The starting design was a nanobody (VHH) directed at a bacterial YtkA-like domain-containing protein; the sequence used may be one domain of it. Residues are numbered sequentially along each chain as shown, not by an antibody scheme.

Target sequence: MNTLEVALERGQTAFRPGEEVRGTASWSLEEPPKAVEVRLYWHTQGKGDQDVEVVETTVLPGPGQMDRREFRFRLPEGPYSFSGKLISLLWAIEVVASPGDMAGRAGIVVSPSGREVVIGRPEGS

Starting nanobody sequence: EVQLVESGGGLVQAGGSLRLFCAASGFISGIALEAWLRQAPGKRREWVALILRSGSTEYADSVKDRFTISRDNAKNTVSLQMNSLKPEDTAIYFCARYLRGGRTLWGQGTQVTVSS

The predicted pose of the binder on its target:
């Protein structure tokens, strides 16, 4: 069984623009990976819109079949997270192993207050 | 270096309208998202409206049904039509373009003042 996980430092999931996000990527794979990356990205979710923008990628050198690595990213000035009536903008950190594109993810919020800004519809509706 | 320039701000009475424009000084490739934001005195910068590459739009609740963001691809401009303006809309308005690779372009801002 292949498992990959992103764990955020102190469990923090909400951040202001420009803050540093730290955490640990860990995995246990059935086969040795050729490559493992950690990506900081945002994507849109909603009717008809599925944009993804990878902001930064960290390639983890010499990845083992079972491994644990620290990562950090400095968040850009935006765009801000939001939950809109039609479209949401969501940030995440993802660890991806190749081949096979196996991945683990942790969602984060990027906003001026360090909290999600609700625009229209409550999250989860 | 490409710069964004806002125009169309000014002083207007409550209930009035303004149209803001955002133009680029040159060609920009790799635009992922375009937006209008504002900053009122003593407050944090907040987003107002955005338009995705697809043309889909979203608005802050405080301006919904009063403001409209539009893109003119031929002129490479983004605009914000602001109707039914209220004193609480008084702010410096900035346009932003979020580019691939995490770069953000900002304009210097245009003042909108709504008097009662």
């Amino acid at each position: 069984m292949n498992t990959l996980e992103v764990a955020l430092e102190r469990g923090q999931t909400a951040f202001r623009p420009g803050e540093e996000v730290r955490g640990t990527a860990s995995w246990s794979l059935e086969e040795p990976p050729k490559a493992v990356e950690v990506r900081l990205y945002w994507h849109t979710q909603g009717k008809g819109d599925q944009d993804v923008e990878v902001v930064e990628t960290t390639v983890l050198p010499g990845p083992g079949q079972m491994d644990r690595r620290e990562f950090r990213f400095r968040l850009p000035e935006g765009p801000y997270s939001f939950s809109g009536k039609l479209i949401s903008l969501l940030w995440a950190i993802e660890v991806v192993a190749s081949p096979g594109d196996m991945a683990g993810r942790a969602g984060i919020v990027v906003s001026p207050s360090g909290r999600e800004v609700v625009i229209g519809r409550p999250e989860g509706s | 270096e490409v710069q964004l320039v806002e125009s169309g701000g000014g002083l207007v009475q409550a209930g009035g309208s303004l149209r803001l424009f955002c133009a680029a000084s040159g060609f920009i490739s790799g635009i992922a998202l375009e937006a209008w934001l504002r900053q009122a005195p003593g407050k944090r910068r907040e987003w107002v409206a955005l338009i995705l590459r697809s043309g889909s739009t979203e608005y802050a609740d405080s301006v919904k049904d009063r403001f409209t963001i539009s893109r003119d691809n031929a002129k490479n401009t983004v605009s914000l039509q602001m109707n039914s303006l209220k004193p609480e809309d008084t702010a410096i308005y900035f346009c932003a373009r979020y580019l691939r690779g995490g770069r953000t372009l900002w304009g210097q801002g245009t003042q909108v003042t709504v008097s009662s």

The nanobody lay across target strands containing Trp42, Thr44, Asp51, Glu53 and Ile87, and against loops around Asp49, Gly78 to Phe82 and Gly84 to Leu86. From CDR1, Ala32 packed on the target's Trp42 and Leu33 on its Pro79. From CDR2, Leu50 packed on target Phe82 and Leu52 on Thr44, Asp49 and Ile87; Ser54 and Ser56 hydrogen-bonded to Asp49, and Glu58 to the backbone of Lys85. From CDR3, Tyr98 packed on target Gly78 and Pro79, Arg100 lay against Glu53, and the backbone of Gly101 hydrogen-bonded to Glu53. Binder framework residues Leu37 and Trp47 added contacts with target Tyr80. Both the structures and the outcomes below are computed: a structure prediction model's own scoring of the interface, not a laboratory assay, settled how each mutant was judged.

The first mutant carried two replacements, Leu33→Gly in CDR1 and Gly102→Asp in CDR3. Leu33 packed on the target's Pro79, while Gly102 only grazed Glu53, Val55 and Pro76. The pair was predicted to impair binding severely, and the starting design remained the running best. Neither new residue could be placed reliably. Losing nonpolar bulk at 33 and adding a side chain at 102 may both have hurt, but the pair cannot separate them.

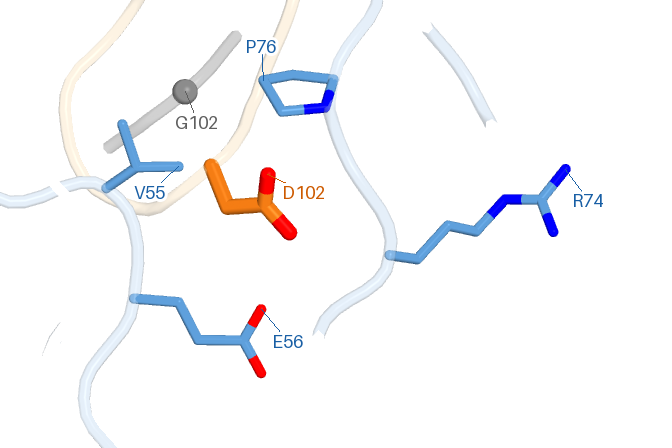
Close-up of the binder's Gly102→Asp, with the old side chain in gray, the new one in orange and target residues Val55, Glu56, Arg74 and Pro76 in blue. In every panel, a dashed line is a polar contact in that particular model; the discussion ignores those that don't recur across predictions.

The next mutant returned to Leu33, still in contact with target Pro79, and tested Leu33→Trp alone. It ranked far worse in the prediction and was not carried forward. No dependable position emerged for Trp33, so its contacts are unknown; the likeliest reason is size, the indole being much bulkier than the leucine side chain.

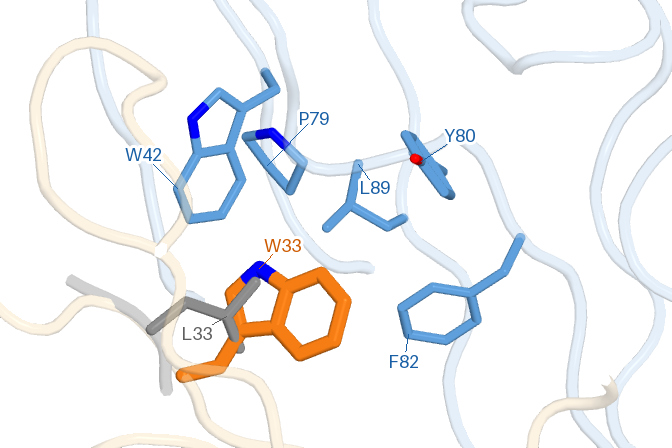
The binder's Leu33→Trp, shown with target residues Trp42, Pro79, Tyr80, Phe82 and Leu89.

Arg53→Lys followed, in CDR2, where Arg53 made only slight contact with the target's Asp51. This mutant was predicted to bind about as well as the running best, which was kept. Lys53 touched Asp51 just as lightly. Both side chains are positively charged, which probably explains why so little changed.

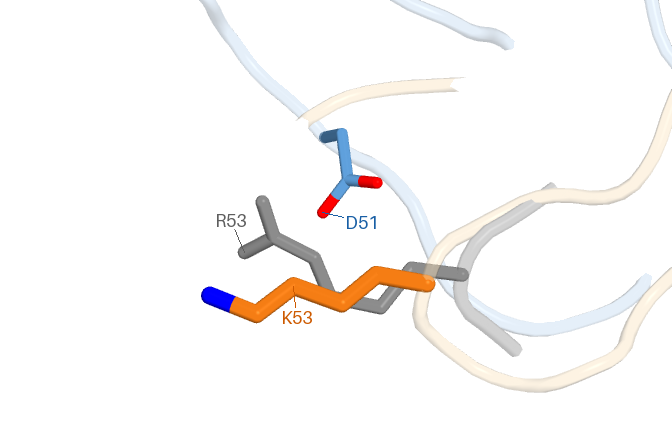
The binder's Arg53→Lys beside target Asp51.

Two CDR3 replacements were then made together: Tyr98→Phe and Arg100→Lys. Tyr98 packed on target Gly78 and Pro79, and Arg100 on target Glu53. The mutant came out behind in the prediction, by a clear but not extreme margin, and the running best stood. The new side chains had no trustworthy placement. Phenylalanine keeps the ring but loses the hydroxyl, and lysine keeps the charge but loses the guanidinium group; either loss could have contributed.

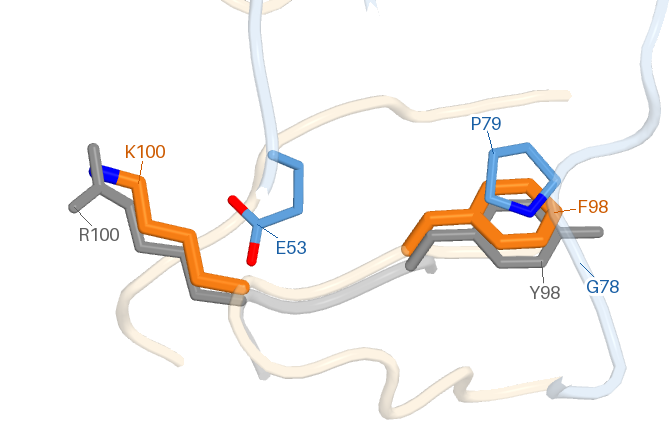
The binder's Tyr98→Phe and Arg100→Lys, with target residues Glu53, Gly78 and Pro79.

In CDR2, Leu50→Val shortened a side chain that packed on the target's Phe82. The mutant was predicted to improve binding and became the running best, so Val50 was carried forward. Val50 still packed on Phe82, and the binder's Glu58 gained a hydrogen bond from its side chain to the backbone of target Ile87. A slightly smaller nonpolar residue perhaps fits better beside Phe82 while keeping the contact.

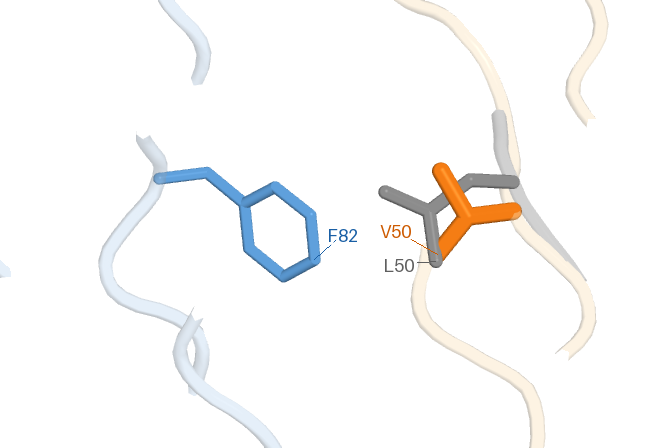
The binder's Leu50→Val against target Phe82.

On this Val50 background, Tyr98→Arg was combined with Gly102→Arg. Tyr98 packed on target Gly78 and Pro79; Gly102 lay at the edge of the interface, just reaching Val55 and Pro76. In silico the double mutant underperformed by a wide margin and was set aside. Neither arginine could be positioned with confidence. An aromatic ring had been exchanged for a charged chain, and a glycine for a long side chain, and both changes are plausible causes.

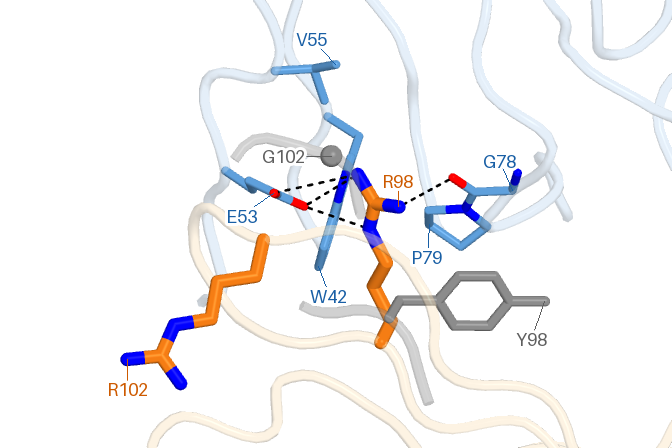
The binder's Tyr98→Arg and Gly102→Arg, with target residues Trp42, Glu53, Val55, Gly78 and Pro79.

The next pair was Thr57→Ile in CDR2 and Thr104→Ser in CDR3. Both threonines were peripheral, Thr57 brushing the target's Leu86 and Ile87, and Thr104 its Glu77 and Gly78. The complex was predicted to be strongly stabilized, and both replacements entered the running best. Their own contacts stayed light: Ile57 with Leu86, Ser104 with Glu77. Elsewhere, the binder's Leu52 now packed on target Trp42 and Asp51, and Ser54 exchanged its side-chain hydrogen bond to Asp49 for a backbone one to Asp51. A nonpolar residue near Leu86 is a sensible gain, but the two replacements were never tested apart.

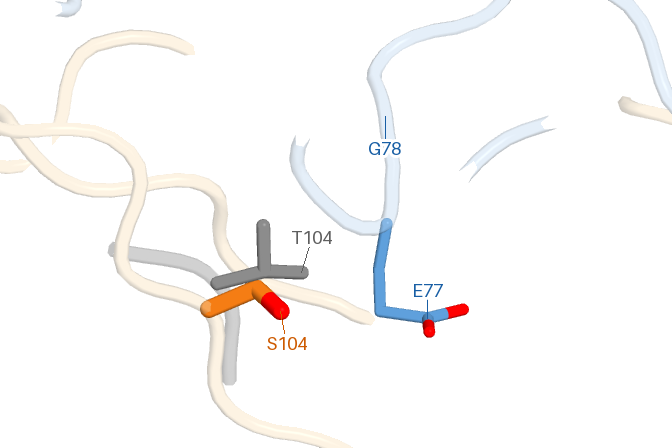
The binder's Thr104→Ser near target residues Glu77 and Gly78.

Glu58→Ile and Ser104→Ala were tried together on the new background. Glu58 was heavily engaged, packing on target Phe82, Gly84, Leu86 and Ile87 while its side chain hydrogen-bonded to the backbone of Lys85, Leu86 and Ile87; Ser104 merely brushed Glu77. The mutant ranked far worse, leaving the running best unchanged. No reliable placement was obtained for either new residue. Isoleucine cannot make the hydrogen bonds of glutamate, which probably mattered, although the change at 104 may have added to the loss.

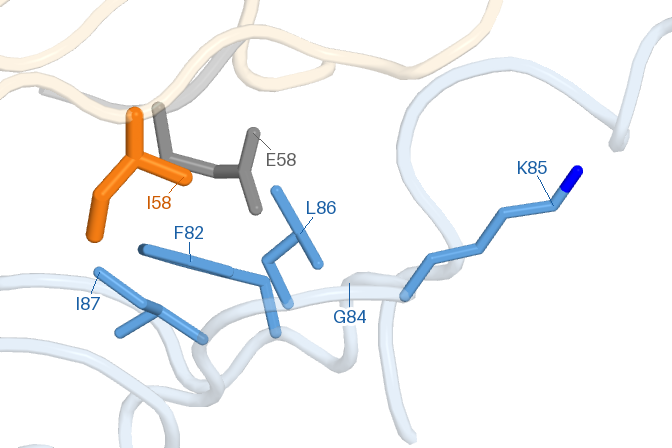
The binder's Glu58→Ile, with target residues Phe82, Gly84, Lys85, Leu86 and Ile87.

Another pair joined Leu33→Ile in CDR1 to Ser56→Tyr in CDR2. Leu33 now packed on target Trp42 as well as Pro79, and Ser56 lightly touched Lys47, Asp49 and Ile87. This mutant was predicted to destabilize the complex markedly and was not kept. Ile33 retained both contacts, Tyr56 packed on Lys47 and Ile87, and the binder's Arg53 formed a salt bridge with target Asp51. Against that, Ala32 no longer packed on target Glu53, nor Leu52 on Trp42 and Asp51. The bulk of tyrosine may have disturbed its neighbours, though the pair leaves this open.

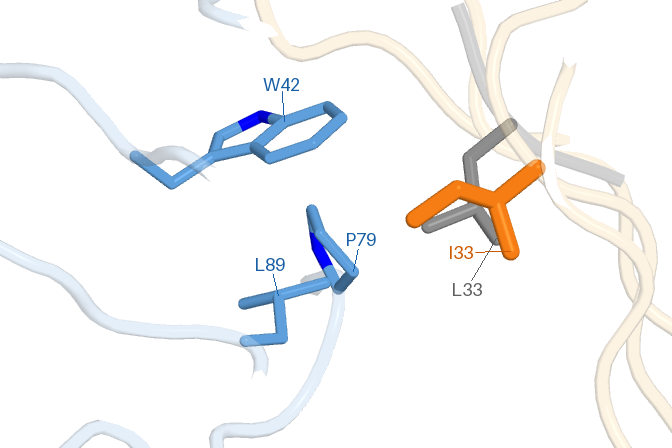
The binder's Leu33→Ile, with target residues Trp42, Pro79 and Leu89.

Tyr98→Asn was examined alone, replacing the ring that packed on target Gly78 and Pro79. It was predicted to impair binding, plainly though not drastically, and the running best held. Asn98 packed on Pro79 and Tyr80, and its side chain hydrogen-bonded to the backbone of Tyr80, but the whole pose shifted. The binder's Leu33 moved from target Trp42 and Pro79 to Phe82, and Ala32 from Glu53 to Pro79, while Arg44 gained a hydrogen bond to the backbone of Gly124. The new polar contact apparently did not make up for the lost aromatic ring.

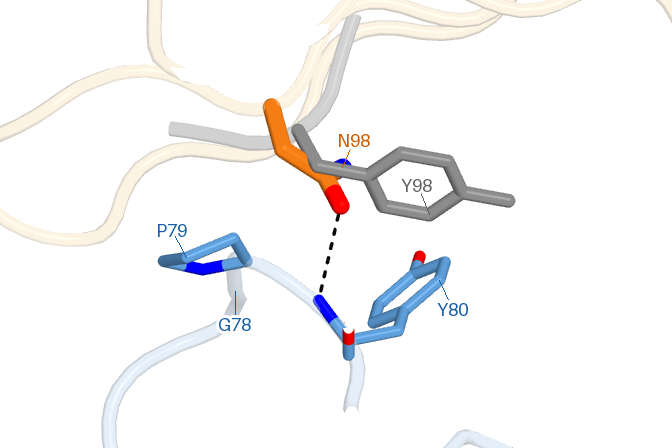
The binder's Tyr98→Asn, with the old binder laid onto the new pose, near target residues Gly78, Pro79 and Tyr80.

Ser104→Asp, also a single replacement, altered the CDR3 serine that grazed the target's Glu77. It fell far behind the running best in the prediction and was dropped. Asp104 remained just as close to Glu77, and the binder's Leu52 lost its packing on target Trp42. Repulsion between two negatively charged side chains is the simplest explanation.

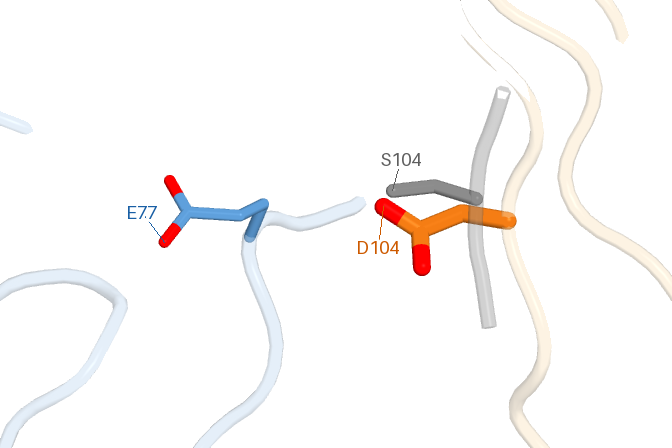
The binder's Ser104→Asp beside target Glu77.

Position 98 was tested again with Tyr98→Pro, the tyrosine still packing on target Gly78 and Pro79. The mutant ranked far worse, and Tyr98 stayed. Pro98 kept contact with Pro79 alone, and the pose shifted. The binder's Arg45 gained a salt bridge and a backbone-to-backbone hydrogen bond with target Glu123, and Trp47 packed on Val117, but Ala32 lost Glu53, Leu33 lost Trp42 and Leu37 lost Tyr80. Proline lacks tyrosine's aromatic ring, a likely reason for the poorer anchoring.

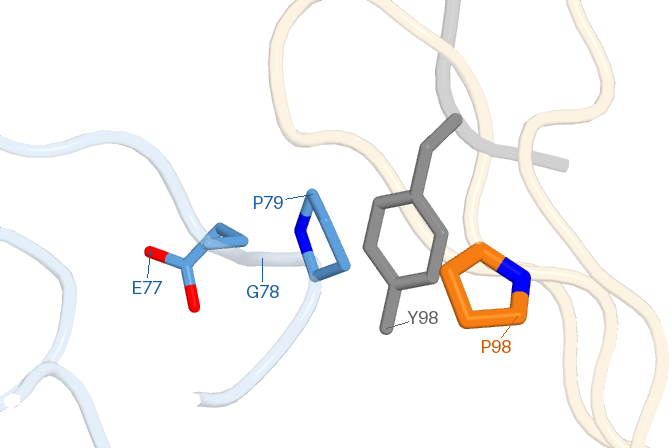
The binder's Tyr98→Pro, with target residues Glu77, Gly78 and Pro79.

Leu52→Tyr in CDR2 was then paired with Tyr98→Ile in CDR3. Leu52 packed on target Trp42, Thr44 and Asp51, and Tyr98 on Gly78 and Pro79. Binding was predicted to be greatly impaired, and neither replacement was retained. Neither could be located with any certainty. Tyrosine is larger than leucine, and isoleucine has no ring; which change cost more is unresolved.

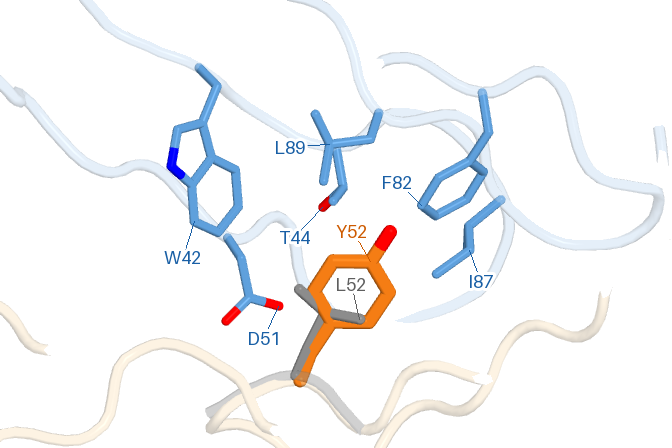
The binder's Leu52→Tyr, laid onto the earlier design's pose, with target residues Trp42, Thr44, Asp51, Phe82, Ile87 and Leu89.

Leu52→Gln then tested position 52 alone, again replacing the packing on target Trp42, Thr44 and Asp51. Despite being a single replacement of similar size, it underperformed heavily in silico, and the running best was unchanged. Gln52 formed side-chain hydrogen bonds to Thr44, Asp51 and the backbone of Asp49, and packed on Gly48, Asp49 and Ile87. The binder's Ser54 switched its hydrogen bonds from Asp51 to Asp49, and Arg45 packed on Tyr80. More hydrogen bonds thus came with a worse prediction, perhaps because a polar side chain had replaced a nonpolar one beside Trp42.

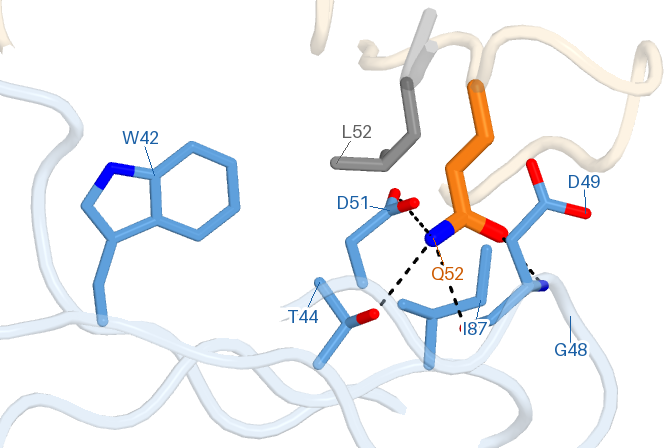
The binder's Leu52→Gln, with target residues Trp42, Thr44, Gly48, Asp49, Asp51 and Ile87.

Arg53→Ser and Glu58→Tyr were combined in CDR2. Arg53 now formed a salt bridge with the target's Glu53, and Glu58 held its packing and backbone hydrogen bonds along Phe82 to Ile87. The mutant ranked far worse and was rejected. Neither new side chain had a credible placement. Serine cannot form the salt bridge and tyrosine lacks glutamate's charge, so either replacement may be to blame.

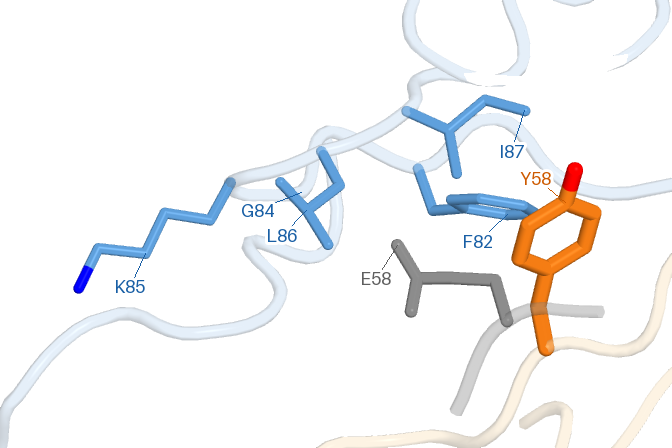
The binder's Glu58→Tyr, with target residues Phe82, Gly84, Lys85, Leu86 and Ile87.

The overall best design was therefore the mutant carrying Leu50→Val, Thr57→Ile and Thr104→Ser, which ranked far better than the starting design, with a confidently predicted interface.

Final nanobody sequence: EVQLVESGGGLVQAGGSLRLFCAASGFISGIALEAWLRQAPGKRREWVAVILRSGSIEYADSVKDRFTISRDNAKNTVSLQMNSLKPEDTAIYFCARYLRGGRSLWGQGTQVTVSS

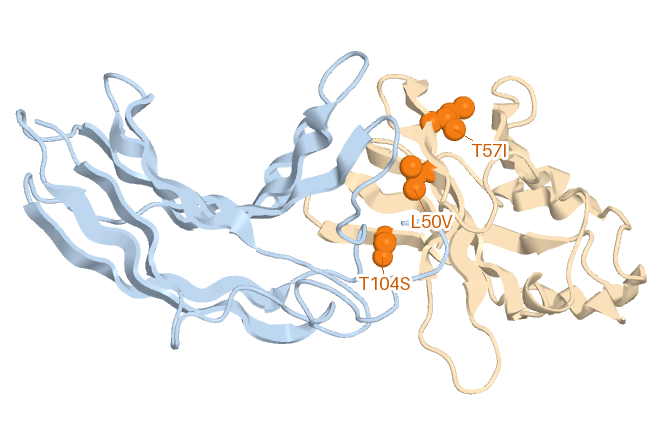
The whole final complex, with the target in pale blue, the binder in pale orange and the side chains that differ from the start, Val50, Ile57 and Ser104, as orange spheres.

Taken together, the predictions favor a binder that sets nonpolar side chains against target Trp42, Pro79 and Phe82. Leucine was preferred at binder positions 33 and 52: tryptophan at 33 and glutamine at 52 each failed alone, while glycine or isoleucine at 33 and tyrosine at 52 failed only in pairs. At 50, compact valine was favored over leucine. Position 98 appears to need tyrosine against Gly78 and Pro79, since asparagine and proline lost ground alone and phenylalanine, arginine and isoleucine did so in company. Glu58 looks valuable for its hydrogen bonds to the backbone of Lys85 to Ile87, although both of its replacements were tested in pairs. A positive charge at 53 suits target Asp51 and Glu53: lysine matched arginine, while serine was tested only alongside the loss of Glu58. Near target Glu77, position 104 favors a small, uncharged serine over aspartate; alanine there remains unresolved. Gly102 is best left alone, with the caveat that both of its replacements came in pairs. The things to avoid are added negative charge near Glu77, oversized side chains at 33, and polar substitutes for leucine beside Trp42, even when they bring new hydrogen bonds.